Interviewer: How does a small protein grip a surface where oily side chains lie among charged and polar ones? That is the problem at this site on a host attachment protein from Marinilabiliales.

The target, possibly one domain of that protein, is: MKISKKKLGVWMDHTIAHIIEINKNTITSKTIESLSLQGENQNFGKDESLKHNTEKGELSEFFKRLREVIKDYSEVILFGPTNAKIELHNLLKEDSHFNNIKIDTETADNLTENQMHAFVKEHFENNINCI

The starting 90-residue minibinder is: SPSSFLSKMIRDIREGARERGIELTPEELRELAREFLREVMKSPMRYAFYAYAYGDPNDPREREQRELFLRYLREYLEYARRVLRRLRRQ

Here is the predicted structure of the unmutated complex.
Amino acid sequence: MKISKKKLGVWMDHTIAHIIEINKNTITSKTIESLSLQGENQNFGKDESLKHNTEKGELSEFFKRLREVIKDYSEVILFGPTNAKIELHNLLKEDSHFNNIKIDTETADNLTENQMHAFVKEHFENNINCI
Amino acid sequence: SPSSFLSKMIRDIREGARERGIELTPEELRELAREFLREVMKSPMRYAFYAYAYGDPNDPREREQRELFLRYLREYLEYARRVLRRLRRQ
Repeated sequence: MKISKKKLGVWMDHTIAHIIEINKNTITSKTIESLSLQGENQNFGKDESLKHNTEKGELSEFFKRLREVIKDYSEVILFGPTNAKIELHNLLKEDSHFNNIKIDTETADNLTENQMHAFVKEHFENNINCI
Repeated sequence: SPSSFLSKMIRDIREGARERGIELTPEELRELAREFLREVMKSPMRYAFYAYAYGDPNDPREREQRELFLRYLREYLEYARRVLRRLRRQ
């Protein structure tokens, strides 16, 4: 039986996600950015950057990339300042492949990277409640 | 580590209490710290606590959050008598 008890925190809004993985005594993190954020300076003035439906397609692709990350974890906390985490959570609830993943959401203001790491660590490790 | 921030917070509580003319035993300091943390973790102040306990002292935003936490701690000490009466009766 190879069920991973991997735990993931995702701080996100509609344009960027900080992916925070806890492995024993280590925290690793990376970012995933929506295509609109990545192309902001490169696509200025192009007709493609002005397409009517580009923004909706970019958000959908952003969420697809986040789904691909989340599927490999057993417990996930989504947090952040906007309703993006709720929108993503609702999409995951509709997909039965995610039924065995515990997914929670929490509202959080803008945080530094260290505050994000501390939040995820304390959420899963519960160190303060054990004092 | 958990013991690292607890020791730091006990020092800050002792200093704040001394400034207010309140004398606390080591046991009272530990219990007050635990009670205070319990309240912090139920509120938005927990993010300022994360900066205080785990933050980078060189990050200006985390310094600001640390000062916010310390201000909250000092305000909590204004009501310390009520908490101490509860602890001493137990």

Designer: It has to cover the hydrophobic groups while leaving polar ones with partners or water. Residues numbered above 100 are the target's; the others, including every mutation, are the binder's. Initially, binder helix 3 lies across target L111, A118 and F119, while helices 1 and 2 reach I128 and I131. All structures and outcomes here are computed, with no experimental check.

Interviewer: What does Y47→M + D59→H do to the starting design?

Designer: Predicted binding is improved, making this the incumbent. On helix 3, methionine keeps tyrosine's contacts with L111 and F119 and its backbone hydrogen bond to Q115, but loses A108. Loop residue 59 only grazes T112 either way, and Y54 loses its hydrogen bond to E122. These contacts don't explain the gain.

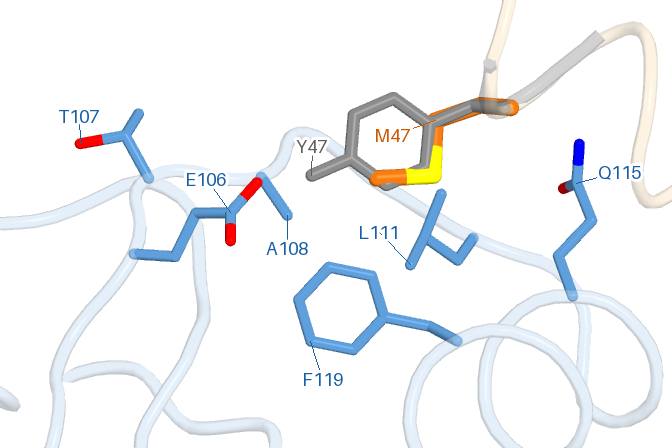
Y47→M near target A108, L111, Q115 and F119, with the old side chain gray, the new one orange and target residues blue. Dashes in these pictures mark polar contacts in a single prediction; the text goes by what most predictions agree on, which may be fewer bonds.

Interviewer: And A51→L?

Designer: It is predicted to destabilize the complex severely. A51, on helix 3, rests against Q115. Leucine may be too bulky in this setting, but the variant cannot be placed reliably.

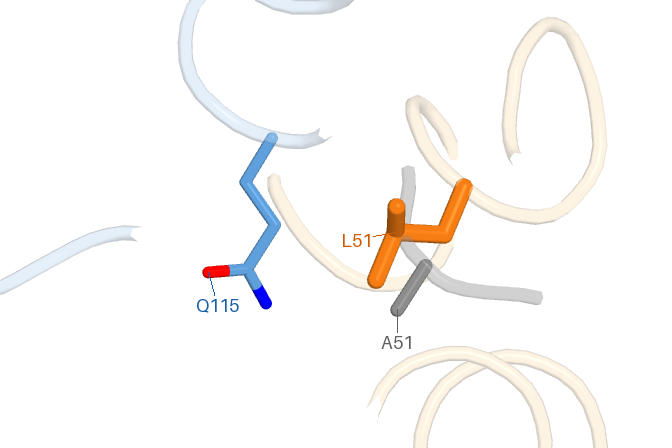
A51→L beside target Q115.

Interviewer: What about L37→A + Q65→Y?

Designer: Predicted affinity is far lower, with no dependable binding geometry. In the incumbent, L37 on helix 2 touches I128, and Q65 on helix 4 hydrogen-bonds to Q115. Losing either interaction could be responsible.

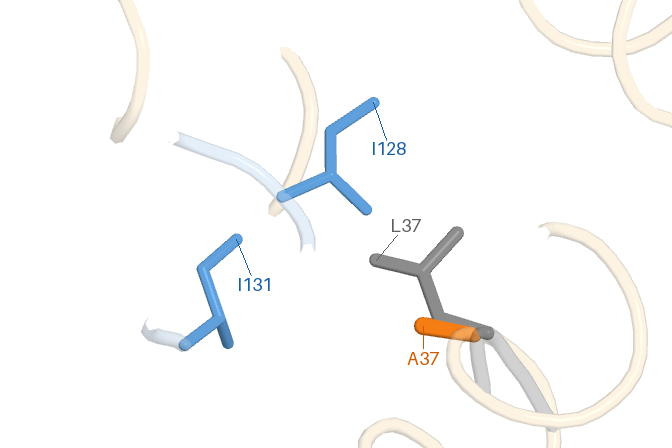
L37→A near target I128 and I131, overlaid on the earlier design's pose.

Interviewer: How does Q65→R fare?

Designer: The predicted effect is strongly negative, and the docking is uncertain. Arginine is longer than glutamine and donates hydrogen bonds without accepting them, so it may not reproduce the link to Q115.

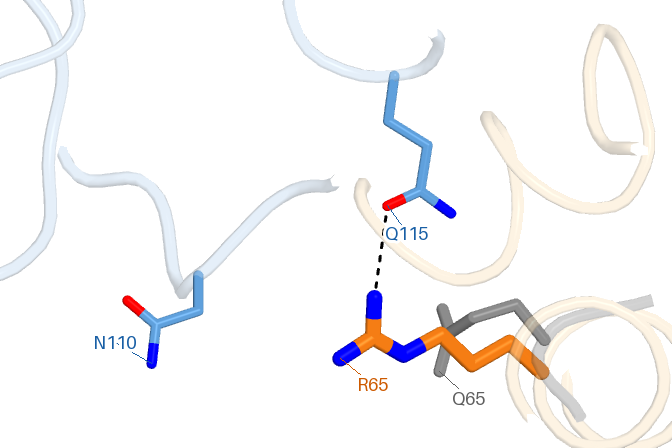
Q65→R near target N110 and Q115.

Interviewer: Take F5→Y + E62→K.

Designer: That is far inferior by the score, with no trustworthy arrangement. One mutation adds a hydroxyl to a helix 1 ring touching I128 and I131. The other reverses the charge of a helix 4 residue that hydrogen-bonds to T112 and N114. The trial cannot separate their effects.

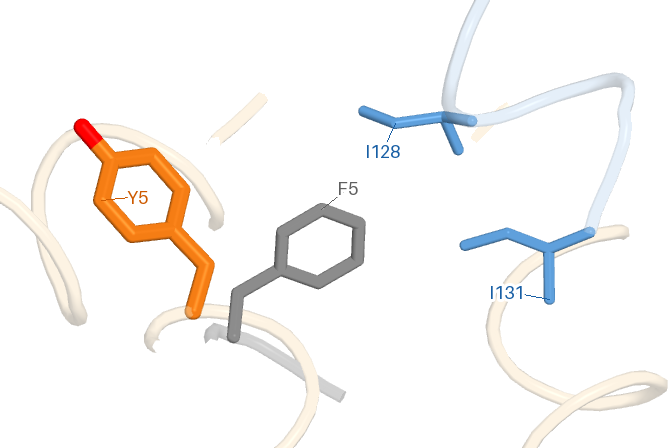
F5→Y near target I128 and I131, overlaid on the earlier design's pose.

Interviewer: What happens with M47→W?

Designer: It is predicted to stabilize the complex and is carried forward. Tryptophan regains A108 while keeping L111, F119 and the backbone bond to Q115. Its broad ring probably covers this hydrophobic patch more fully. Tyrosine also reaches A108, though, so that contact is unlikely to be the whole explanation.

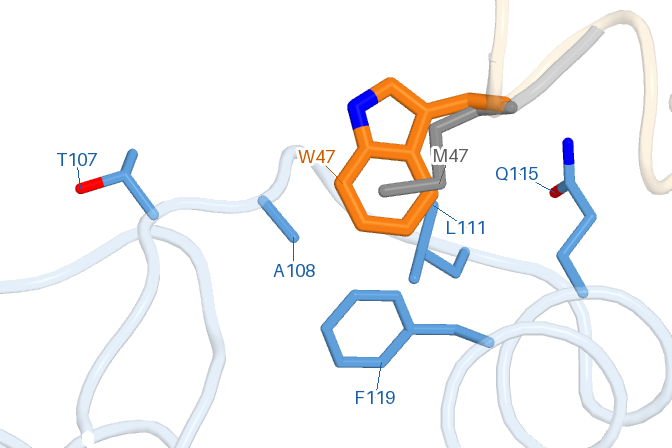
M47→W near target A108, L111, Q115 and F119.

Interviewer: And A51→L + H59→D + E62→D?

Designer: Predicted affinity is higher, and all three enter the incumbent. L51 lies against N114 as well as Q115. The restored D59 hydrogen-bonds to N114, as does D62, which lets go of T112. Carboxylates are natural acceptors for asparagine's amide. Elsewhere, F5 gains N127, Y54 gains K121 and L37 trades I128 for I131, while W47's backbone bond and Y50's contact with Q115 disappear.

Leucine at 51 is therefore acceptable here, despite its earlier result. The new neighbors, including W47, may accommodate it, but no mutation earns the credit alone.

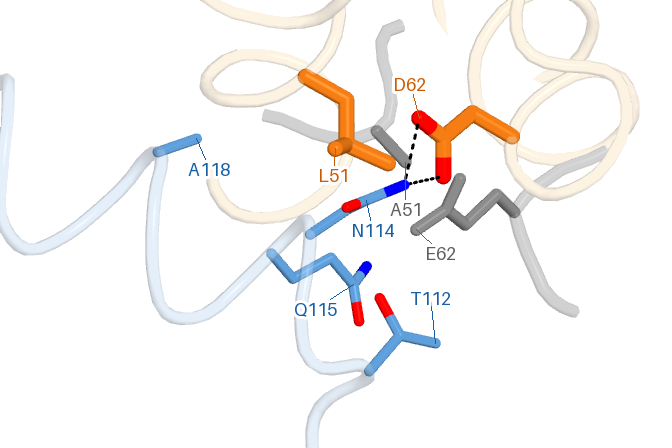
E62→D and A51→L near target T112, N114, Q115 and A118.

Interviewer: What comes of L37→I + R46→V?

Designer: Predicted binding is sharply reduced, and the binder has no credible placement. Valine cannot make the salt bridge from R46, on helix 3, to E106. Isoleucine reshapes the side chain touching I131. Both newcomers also branch near the backbone, which can disfavor helices, so several causes are plausible.

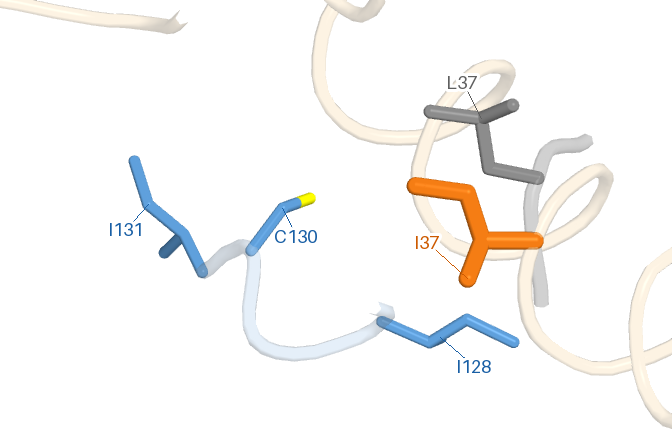
L37→I near target I128, C130 and I131.

Interviewer: How about F5→Y + R34→K + Y54→Q?

Designer: The predicted effect is heavily negative. Y5 only brushes E122 and N127, whereas F5 sits against N127 and I128. On helix 2, K34 still touches I131 but loses arginine's bond to its backbone. Q54 merely skims A118 and K121, without tyrosine's hydrogen bonds to E122 and N127. New contacts from L6 and L37 apparently don't compensate.

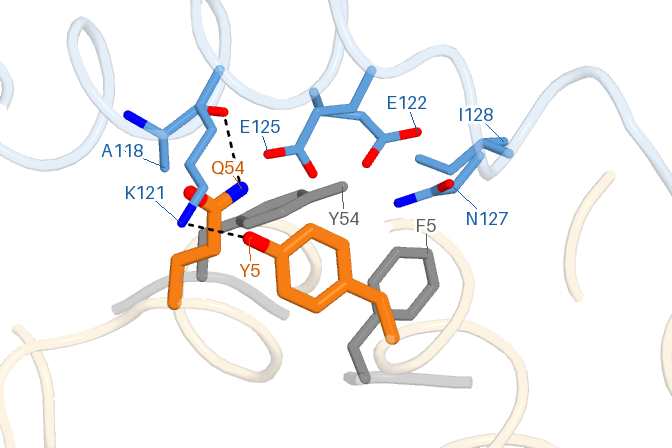
Y54→Q and F5→Y near target A118, K121, E122, N127 and I128.

Interviewer: What does S3→P + S4→E + L6→F give?

Designer: A design that is superior by the score and becomes the incumbent. Neither serine has a lasting target contact. P3, in the loop before helix 1, now meets N127 and I131, while E4 still has no steady partner. F6 keeps leucine's contact with I131, and L37 returns from I131 to I128. Better hydrophobic cover around I131 may explain the combined gain.

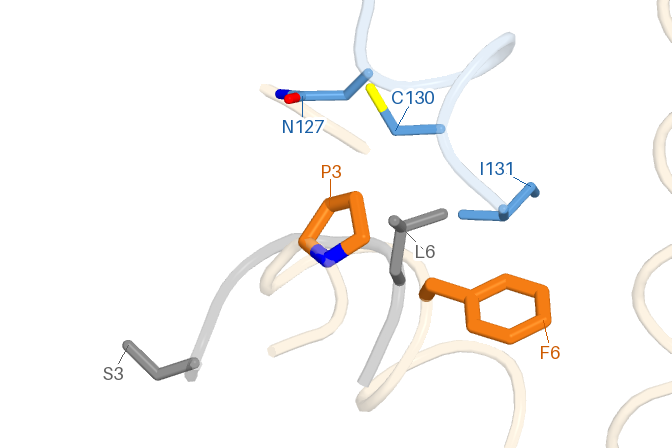
L6→F and S3→P near target N127, C130 and I131.

Interviewer: And F6→I + F49→Y + L51→A?

Designer: Predicted affinity is much lower, and the binder shifts. Residue 6 moves from I131 to N127. On helix 3, residue 49 leaves I128 and hydrogen-bonds to E122, while A51 loses leucine's hold on N114 and Q115. P3 and F5 also lose contacts, although R30 and A33 reach I131. A new hydrogen bond seems poor compensation for the disrupted packing.

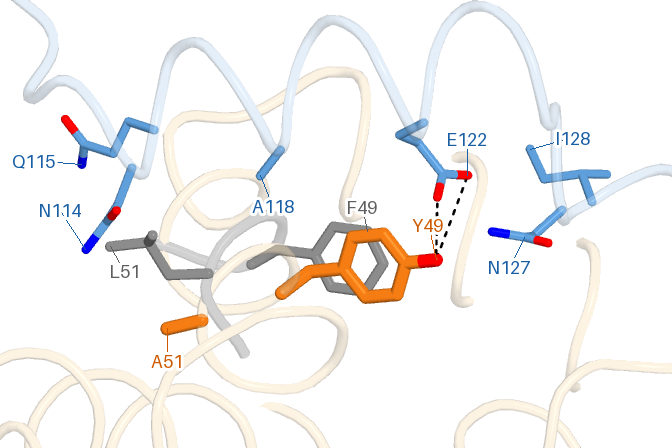
F49→Y and L51→A near target N114, Q115, E122 and I128.

Interviewer: What about F49→L alone?

Designer: Predicted binding is reduced. Leucine still touches I128, which Y50 and A53 now meet too, while L37 switches to I131. The neighbors may be rearranging around space left by the ring.

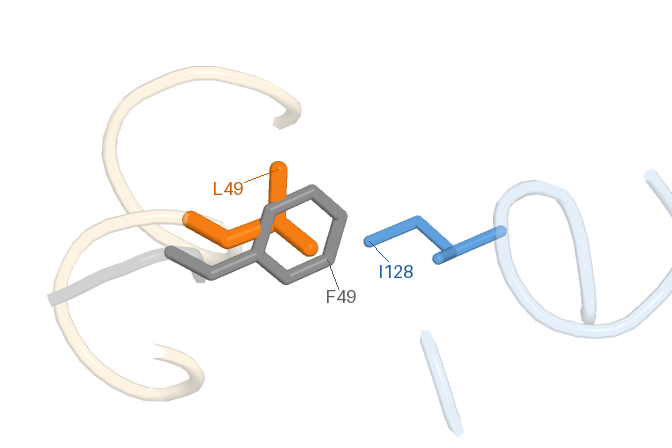
F49→L beside target I128.

Interviewer: And F49→I?

Designer: It is predicted to destabilize the complex greatly. Isoleucine hardly reaches I128, though Y50 and A53 again make contact there and L37 gains I131. Comparing the three side chains suggests that reach and shape matter beyond hydrophobicity.

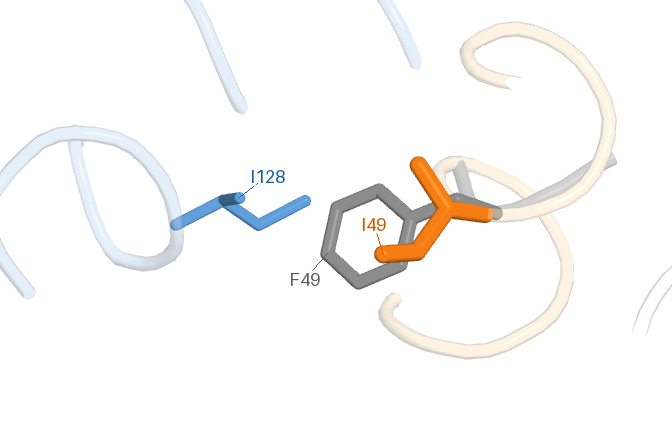
F49→I beside target I128.

Interviewer: How does Y54→K turn out?

Designer: Far inferior by the score, with the binding mode unresolved. Y54, on helix 3, covers A118, K121 and E122 and hydrogen-bonds to E122 and N127. Lysine could in principle pair with E122, but it lacks the ring and may be repelled by K121.

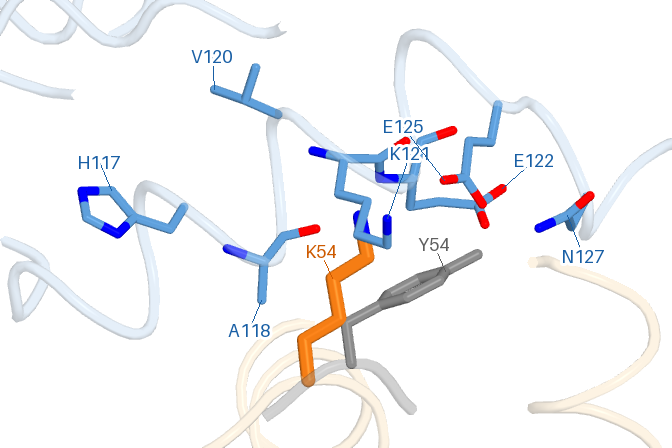
Y54→K near target A118, K121, E122 and N127, overlaid on the earlier design's pose.

Interviewer: What follows from Y50→V + R61→E?

Designer: The predicted effect is negative. Valine, on helix 3, keeps A118 and F119 but loses E122. On helix 4, E61 hydrogen-bonds to T112 and N114, where arginine only grazes N114, and D62 loses its packing against N114. The smaller side chain at 50 or clustered negative charges could outweigh the new bonds.

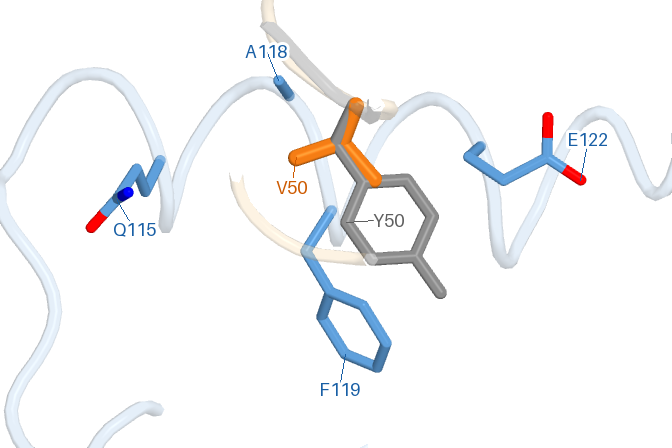
Y50→V near target Q115, A118, F119 and E122.

Interviewer: And Q65→Y by itself?

Designer: Predicted binding is essentially unchanged, so the incumbent stays. Glutamine by now makes only glancing contact with Q115. Tyrosine settles against it, and R61 gains T112, without evident benefit. This tolerance needn't apply to the earlier design, where Q65 makes a hydrogen bond.

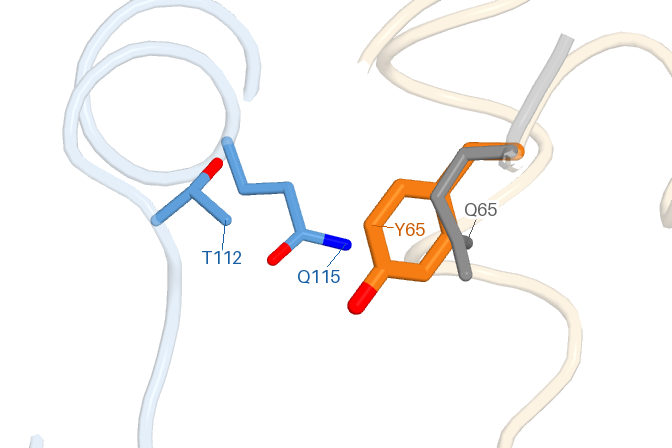
Q65→Y near target T112 and Q115.

Interviewer: Which design is best overall?

Designer: The one carrying S3→P + S4→E + L6→F + Y47→W + A51→L + E62→D. Its predicted affinity is far higher than the starting design's, and its interface is modelled with confidence.

Its sequence is: SPPEFFSKMIRDIREGARERGIELTPEELRELAREFLREVMKSPMRWAFYLYAYGDPNDPRDREQRELFLRYLREYLEYARRVLRRLRRQ

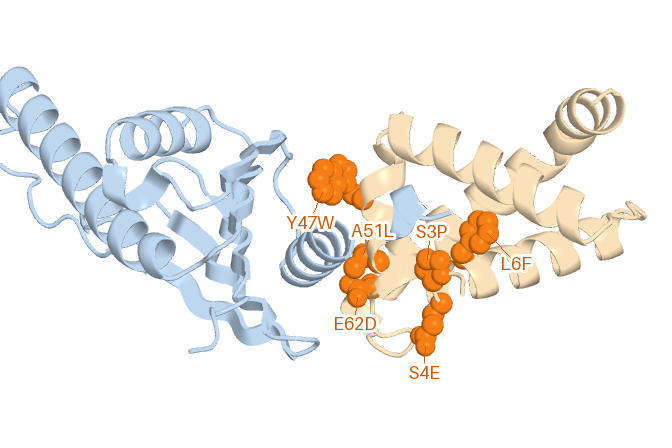
The final complex, with the target pale blue, the binder pale orange and side chains that differ from the start as orange spheres.

Interviewer: What does this target want from a binder?

Designer: The predictions favor hydrophobic cover in two places. Target A108, L111 and F119 take a broad ring at binder position 47, with tryptophan preferred to methionine. Target I128 and I131 are covered by P3, F5, F6, L37, M41 and F49, with R34 alongside. Between these patches, Y50 and Y54 span A118 and E122, and Y54 adds hydrogen bonds. At the polar margins, the favored design pairs R46 with E106 and surrounds N114 with D59, D62 and L51, the leucine depending on its context.

The clearest things to avoid are leucine or isoleucine at 49 and lysine at 54, along with arginine at 65 where glutamine bonds to Q115. Tyrosine at 5 and replacements at 37, 46 and 50 are suspect, but appear only in combinations. Added contacts alone don't ensure better predicted binding, particularly when they come at the cost of a well-fitted aromatic ring.